# Tuning a nanobody against a lupin galectin

Target, galectin from Lupinus: MAADEQVQVAVFAQTNLDTRIAFNTPLDITASAFKRDFERVHFTCLPNIGEIQVNGLMVKQKSCFYYLPDSLPLKYAFPGTRSTWFIHVEVRHLKNPCTSTKRK

Starting nanobody, numbered sequentially along the chain: QVQLVETGGGLVQAGGSLRLSCAASGSTSSIVAMGWFRQAPGKEREFVATIIWSLGITYYADSVKGRFTISRDNGKNMVYLQMHSLKPEDTAIYYCAAILYLRGGRGIGDPYWGQGTQVTVSS

In silico complex, binder last:
Amino acid sequence: MAADEQVQVAVFAQTNLDTRIAFNTPLDITASAFKRDFERVHFTCLPNIGEIQVNGLMVKQKSCFYYLPDSLPLKYAFPGTRSTWFIHVEVRHLKNPCTSTKRK
Amino acid sequence: QVQLVETGGGLVQAGGSLRLSCAASGSTSSIVAMGWFRQAPGKEREFVATIIWSLGITYYADSVKGRFTISRDNGKNMVYLQMHSLKPEDTAIYYCAAILYLRGGRGIGDPYWGQGTQVTVSS
């Protein structure tokens, strides 16, 4: 069944690198799937930062940040099905394991 | 599955202007972002500009800020790159790129690329 075409929601994301990206995501997306999509969008929009890996997704509640589990559908962290989602994304720079590649 | 076709390249004098267009066809309802990249001879492909399709938010390389504008057509699957104050260093093949949601809930895939259009800025 190809029923993954769902209602979309606007997500406004800020990273620990102080980068900010907004785009639409499927309403039923899980935290783990969002991490992979965010990595693609971030590199497409901000490639001068380099490739990043998402280590965690967090929501802010009363001045505290709370990590979301990978299996959680994101909508459950945001009450109201039509609200814009504001999310904090913990990232790290993705480094090549070997930097001694040929140079000419 | 989309196909991207760039048009509008050519030869222009330094200080001049040029407008590139990219037409997207195929399964375009799932486009997340479109953008422009360029490649000068002997150099790696470099980022120029990206527009987030649904929200219209734009991102630019530092080297083109204030000179280039990316935009989209609301009724068509077209993206444009308006280039002003062109310099010889802007000489490159300009590629249109798109990212989109894959079918079957597989998230956002690798970029699709056009064949490119040559821009040559003479001094």
């Amino acid at each position: 069944m190809a029923a993954d075409e769902q209602v979309q929601v606007a997500v406004f994301a800020q990273t620990n690198l102080d980068t900010r990206i907004a785009f639409n995501t499927p309403l039923d997306i899980t935290a783990s799937a969002f991490k992979r999509d965010f990595e693609r969008v971030h590199f497409t929009c901000l490639p001068n930062i380099g490739e990043i890996q998402v280590n965690g997704l967090m929501v802010k509640q009363k001045s505290c940040f709370y990590y979301l589990p990978d299996s959680l559908p994101l909508k459950y962290a945001f009450p109201g099905t039509r609200s814009t989602w504001f999310i904090h994304v913990e990232v790290r720079h993705l480094k090549n394991p070997c930097t001694s590649t040929k140079r000419k | 599955q989309v196909q991207l076709v760039e048009t509008g390249g050519g030869l222009v004098q330094a200080g001049g202007s040029l407008r590139l267009s990219c037409a997207a066809s195929g399964s375009t309802s799932s486009i997340v972002a479109m953008g422009w990249f360029r490649q000068a001879p002997g150099k790696e492909r470099e980022f120029v500009a990206t527009i987030i399709w649904s929200l219209g938010i734009t991102y630019y390389a530092d080297s083109v800020k204030g000179r280039f504008t990316i935009s989209r057509d609301n009724g068509k699957n077209m993206v444009y790159l308006q280039m002003h104050s062109l310099k010889p260093e802007d000489t490159a093949i300009y590629y249109c790129a798109a990212i989109l949601y894959l079918r079957g809930g597989r998230g956002i895939g690798d970029p699709y690329w056009g064949q490119g259009t040559q821009v040559t800025v003479s001094s």

Every structure and outcome here is computed, and none has been checked by experiment.

## The loops around target N24

In the nanobody, CDR1's S29 makes no steady contact, CDR2's S54 hydrogen-bonds to target N24, and CDR3's Y101 bonds to N24's backbone while resting on target P26. Could S29→G + S54→Q + Y101→H weaken the interaction?

Prediction: Unlikely; it should strengthen it. Q54 and H101 keep those contacts and G29 adds none, leaving the gain unexplained. This mutant becomes the working design.

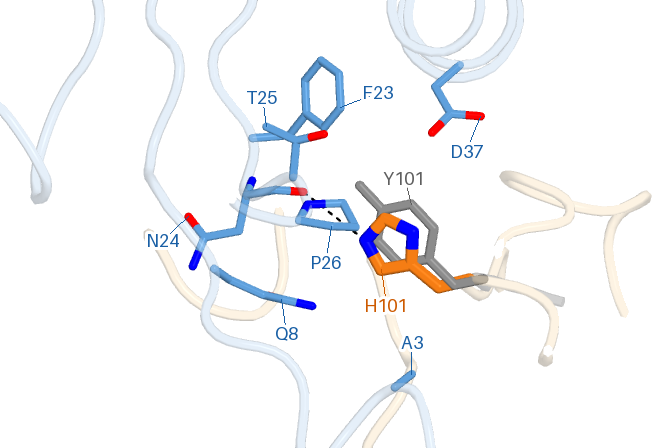
Y101→H near target N24 and P26, with the old side chain gray, the new one orange and target residues blue. In every panel, a dashed line is a polar contact in that particular model; only those that persist from model to model count as bonds in the text.

CDR2's I57 lies against target F12, while CDR3's R103 has no steady partner. Does I57→F + R103→L hold on more tightly?

Prediction: Seemingly yes. F57 covers target F12 and A22, and L103 grazes target M1 and A3. The broader nonpolar contact may outweigh the hydrogen bonds lost from Q54 to target N24 and from Y59 to target A22's backbone. Both mutations carry forward, and neither can take sole credit.

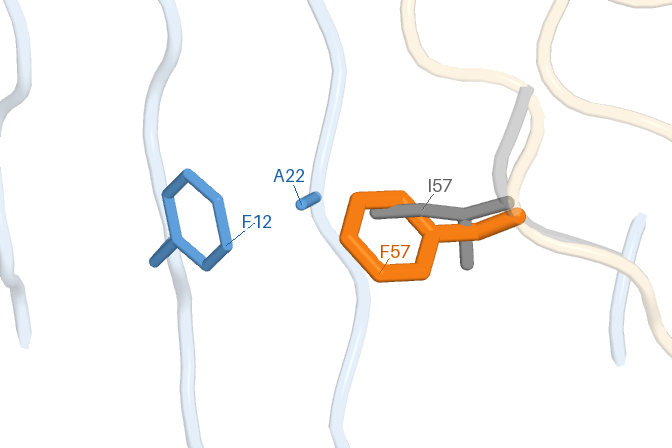
I57→F beside target F12 and A22.

## CDR3 and the target helix

Nanobody L102 has no lasting contact with the target. Briefly: L102→V and binding?

Prediction: Impairs it, so leucine stays. V102 makes no contact either; perhaps branching next to the backbone alters the loop's shape.

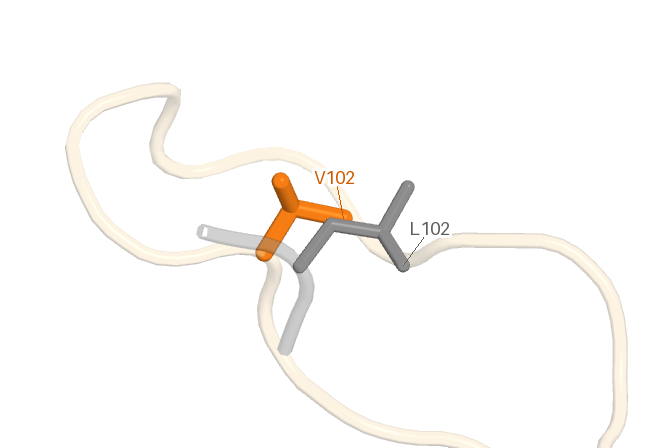
L102→V, with no target residue close enough to draw.

Nanobody F57 covers target F12 and A22, and I108 nestles against target D37 and R40, hydrogen-bonding to both through its own backbone. With F57→V + I108→D, does the nanobody fare better or worse than the working design?

Prediction: Much worse, with no reliable docking. Valine offers less surface, and aspartate may be repelled by target D37.

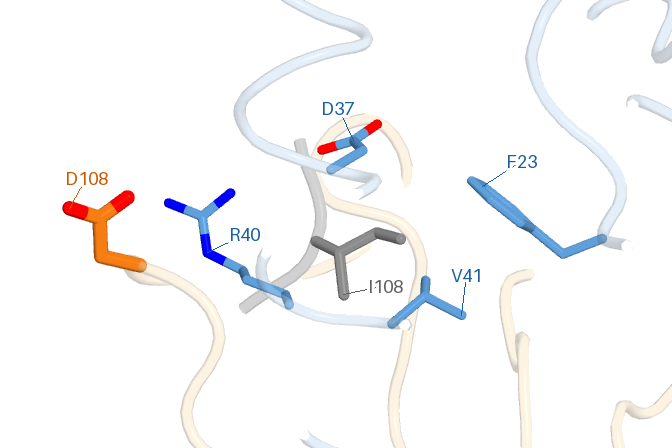
I108→D, overlaid on the earlier pose, near target D37 and R40.

Nanobody L102, again, has no steady partner. Is L102→Q an improvement on the working design?

Prediction: No, roughly equal, and it is not kept. Q102 brushes target Q6, and Q54 regains its bond to target N24. Position 102 apparently need not be hydrophobic.

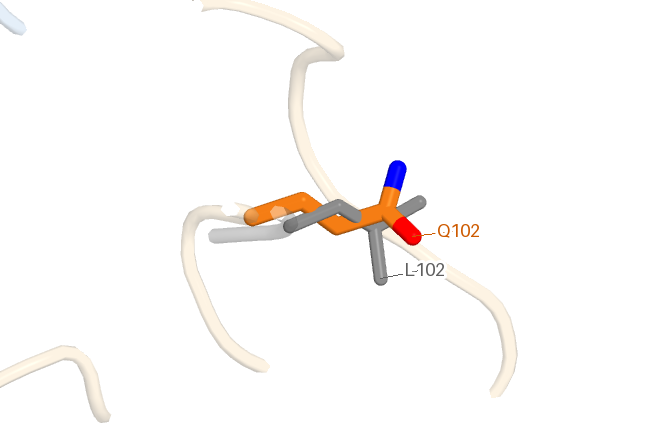
L102→Q, with no target residue within drawing range.

## Across the target's strands and helix

Nanobody L55 sits on target A10, A22 and F23. Y59 bonds to target R20's backbone and lies against I21, C45 and L46, while nanobody I108 meets target D37 and R40. Could L55→H + Y59→F + I108→V weaken the interaction?

Prediction: Yes, probably severely. No convincing complex forms. Histidine brings polarity to a greasy patch, phenylalanine lacks the hydroxyl, and valine is shorter; any could contribute.

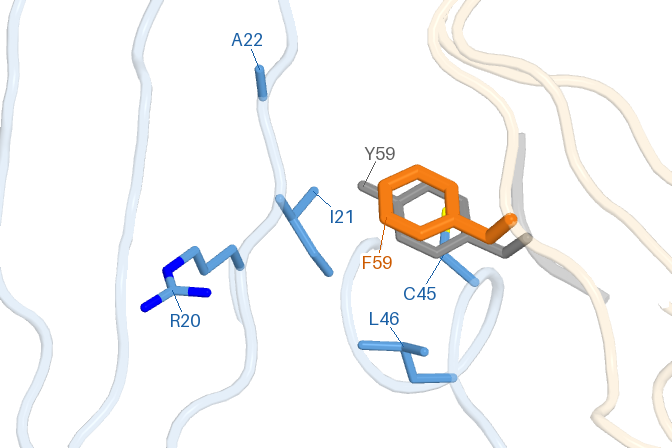
Y59→F among target R20, I21, C45 and L46.

In CDR3, I99 rests on target V41 and T44, L103 skims target M1 and A3, and I108 adjoins target D37 and R40. Does I99→Y + L103→P + I108→L grip more tightly?

Prediction: Seemingly not; its grip loosens sharply. Its placement is uncertain. Tyrosine may crowd the helix, or proline may distort the loop.

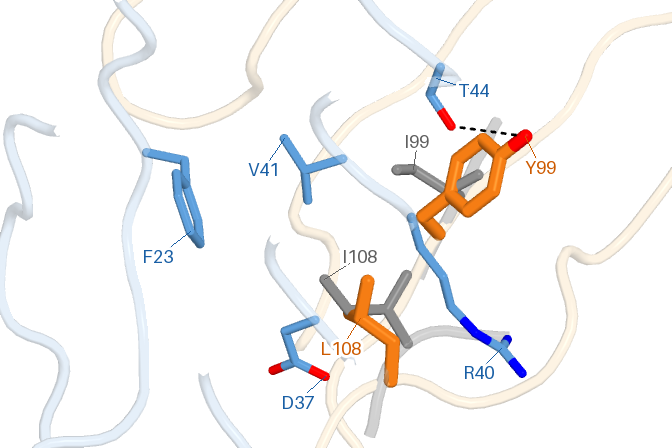
I108→L and I99→Y facing target D37, R40, V41 and T44.

Nanobody L55 covers target A10, A22 and F23, I108 holds target D37 and R40, and G109 just reaches R40. What does L55→V + I108→L + G109→S do to binding?

Prediction: Impairs it greatly, leaving no dependable pose. Valine may fall short of the patch, while the other mutations could shift the backbone that bonds to the helix.

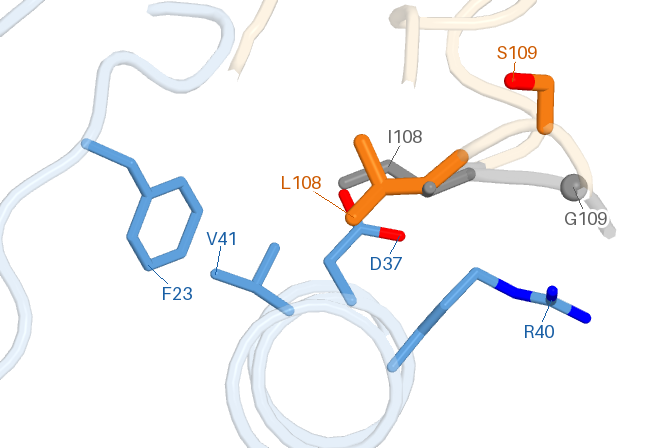
I108→L and G109→S near target D37 and R40.

Nanobody Y59 bridges target R20's backbone and the I21, C45 and L46 cluster. Is binding better or worse with Y59→G?

Prediction: Far worse. Removing this side chain alone leaves the docking unresolved, suggesting that tyrosine anchors the interface.

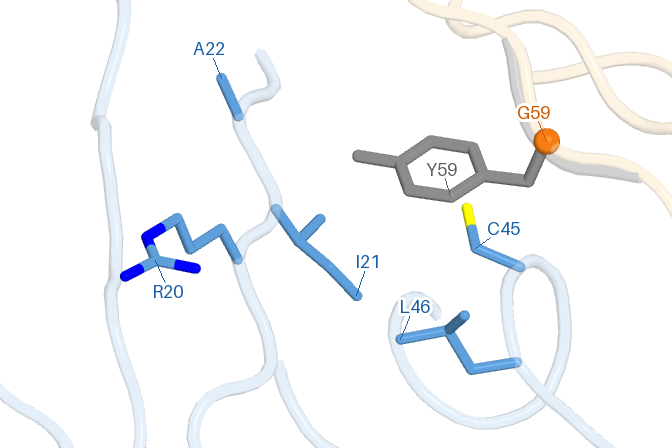
Y59→G, overlaid on the earlier pose, by target R20, I21, C45 and L46.

Nanobody V32 touches target F23, Q54 touches target N24, and I99 touches target V41 and T44. Does V32→E + Q54→E + I99→L improve on the working design?

Prediction: No, a large step backward, with no trustworthy pose. Burying a charge against target F23 is one plausible cost.

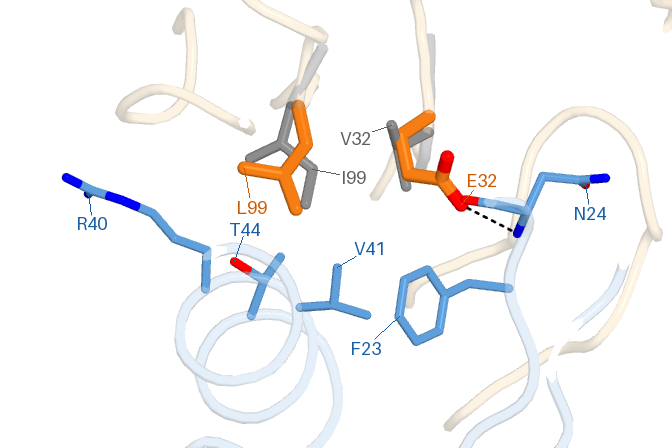
I99→L and V32→E near target F23, V41 and T44.

CDR2's T50 bonds to target T44's backbone and fits against T44 and C45, while nanobody H101 now only rests on target P26. Could T50→Q + H101→N weaken the interaction?

Prediction: Yes, likely by a lot. The nanobody finds no settled position. Glutamine may be too long for threonine's spot, and asparagine has no ring to lay on proline.

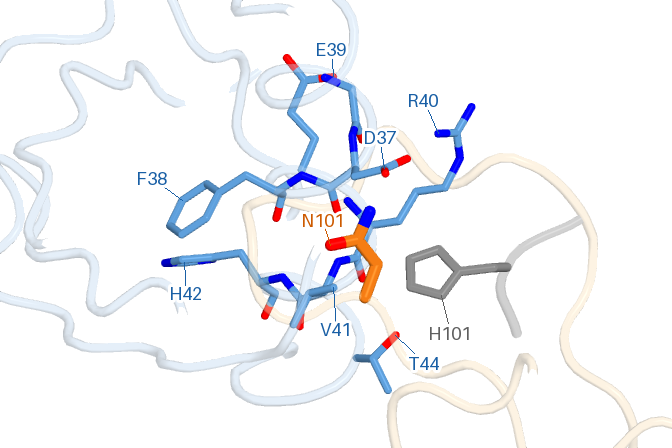
H101→N, overlaid on the earlier pose, with target D37, R40 and V41 among the residues drawn.

CDR1's S27 has no steady partner, CDR2's Y59 spans target R20, I21, C45 and L46, and CDR3's G107 grazes target D37. Does S27→L + Y59→R + G107→N hold on more tightly?

Prediction: Seemingly not; it is much looser. No clear pose emerges. Arginine would put positive charge by a nonpolar cluster and target R20, though the other mutations may matter too.

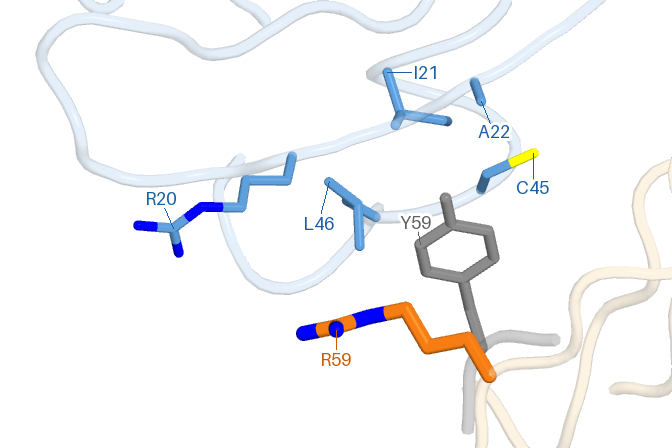
Y59→R beside target R20, I21, C45 and L46.

## Target P26 and the surrounding face

Nanobody H101 leans on target P26 without a hydrogen bond. Briefly: H101→Y and binding?

Prediction: Improves it. Y101 bonds to target N24's backbone and lies against both N24 and P26, probably thanks to its larger ring and far-reaching hydroxyl. This reversal joins the working design, and hints that the first mutant's gain came from G29, Q54 or both.

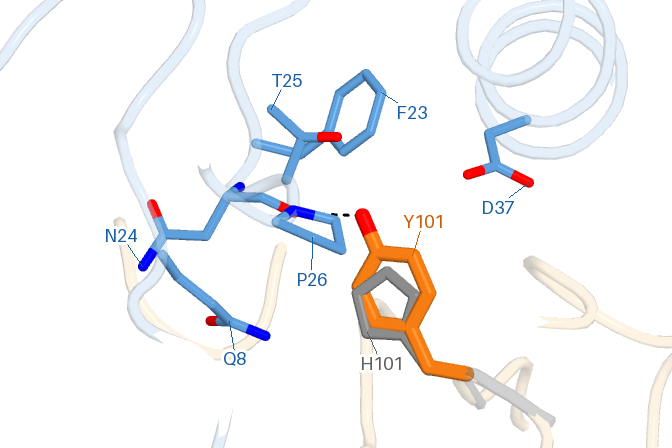
H101→Y next to target N24 and P26.

In CDR3, I99 meets target V41 and T44, G105 has no steady contact, and G109 skims target R40. Is the I99→R + G105→V + G109→T mutant a stronger or weaker binder than the working design?

Prediction: Much weaker, without a credible pose. Arginine may clash with the helix near target R40, and replacing glycines could restrict the loop.

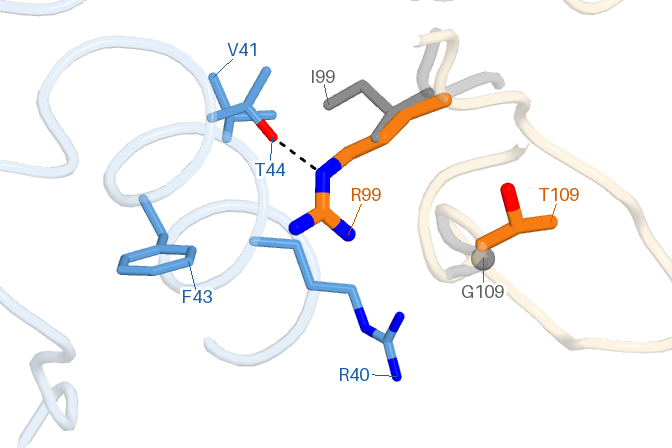
I99→R and G109→T by target R40, V41 and T44.

Nanobody Q54 touches target N24, Y101 bonds to N24's backbone and covers target P26, and G104 has no steady partner. Is Q54→N + Y101→L + G104→S an improvement?

Prediction: No, a major setback. N54 still touches target N24 and gains a bond to target Q8, while S104 adds no contact. L101 keeps only target P26, so losing tyrosine's hold on N24 is a likely contributor.

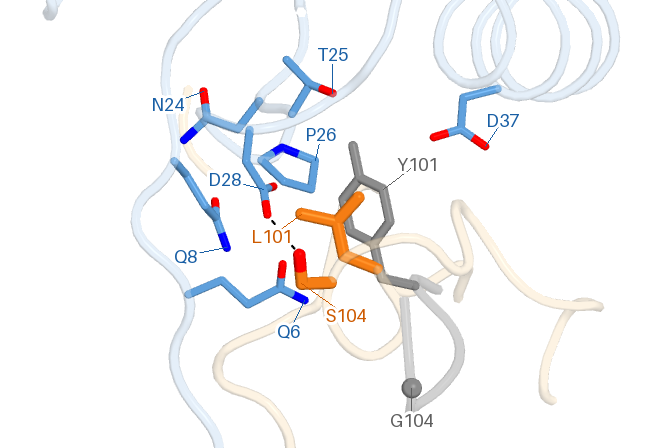
Y101→L and G104→S, with target Q8, N24 and P26.

Nanobody I99 sits on target V41 and T44, and Y101 spans target N24 and P26. Could I99→W + Y101→S weaken the interaction?

Prediction: Yes, likely drastically. The pose becomes unreliable. Tryptophan may overfill one site while serine leaves the other bare.

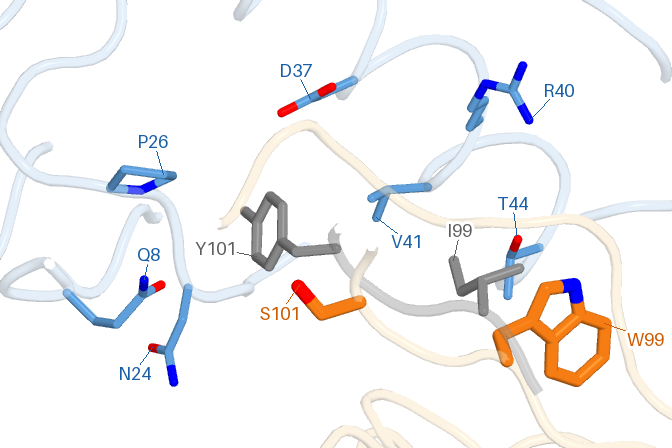
Y101→S and I99→W near target N24, P26, V41 and T44.

Nanobody V32 contacts target F23, Q54 contacts target N24, and F57 contacts target F12 and A22. Does V32→R + Q54→N + F57→I grip more tightly?

Prediction: Seemingly not; it slackens greatly, with no firm docking. N54 and I57 have each appeared in docked designs, which casts suspicion on the bulky, charged R32.

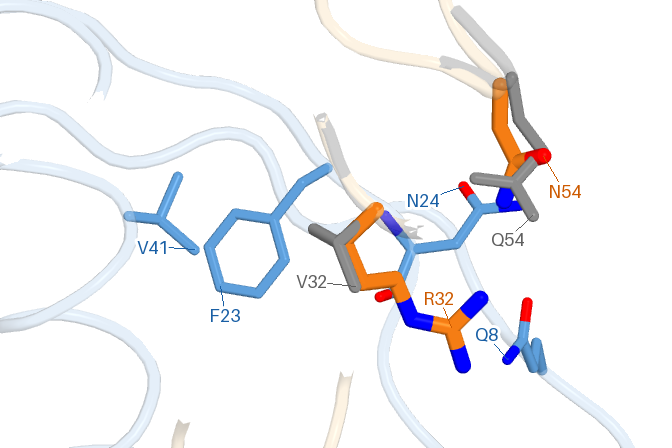
V32→R and Q54→N, overlaid on the earlier pose, near target F23 and N24.

## Target C45 and its neighbors

Nanobody Y59 bonds to target R20's backbone and presses against I21, C45 and L46. What does Y59→S do to binding?

Prediction: Impairs it severely. S59 bonds to target C45's backbone instead but loses tyrosine's packing, and nanobody T50 loses its hold on target T44. A hydroxyl without the ring seems insufficient.

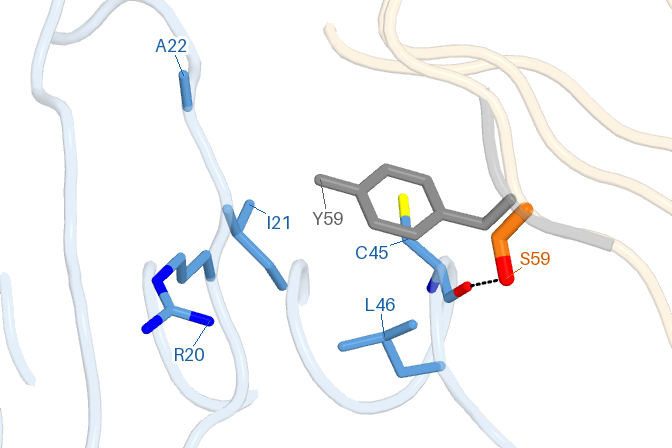
Y59→S among target R20, I21, C45 and L46.

## What this target wants

The best design carries S29→G + S54→Q + I57→F + R103→L, with Y101 restored. Its modelled interface is confident, and it is predicted to bind far better than the starting nanobody.

Its sequence: QVQLVETGGGLVQAGGSLRLSCAASGSTGSIVAMGWFRQAPGKEREFVATIIWQLGFTYYADSVKGRFTISRDNGKNMVYLQMHSLKPEDTAIYYCAAILYLLGGRGIGDPYWGQGTQVTVSS

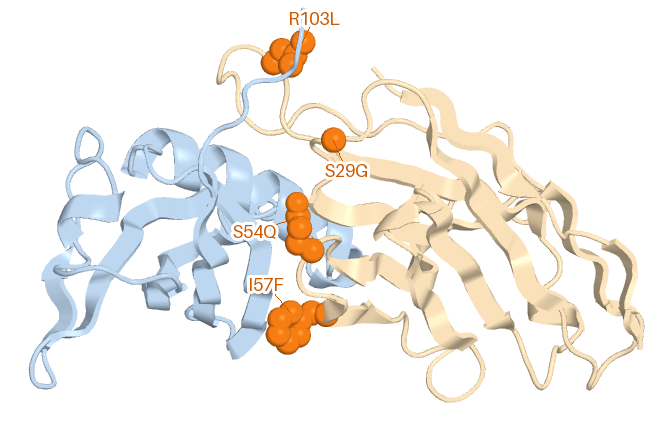
The whole complex, with the target pale blue, the nanobody pale orange and side chains that differ from the start as orange spheres.

The predictions favor tyrosine at nanobody positions 59 and 101, each combining ring packing with a hydrogen bond to the target's backbone. Y59 serves target R20, I21, C45 and L46; Y101 serves target N24 and P26. Single mutations support both choices.

They also favor nonpolar cover for the target's strands: nanobody V32 and I52 on target F23, L55 on target A10, A22 and F23, and F57 on target F12 and A22. Nanobody Q54 rests on target N24, and framework F47 on target P47. Along the helix, the favored design keeps a small, polar T50 at target T44, I99 on target V41 and T44, and I108 with its backbone bonded to target D37 and R40.

The predictions argue against shrinking either tyrosine or putting valine at 102. Charge at 32, 99 or 108, extra bulk at 50 or 99, and replacing CDR3's glycines also look risky, though these were only tried alongside other mutations.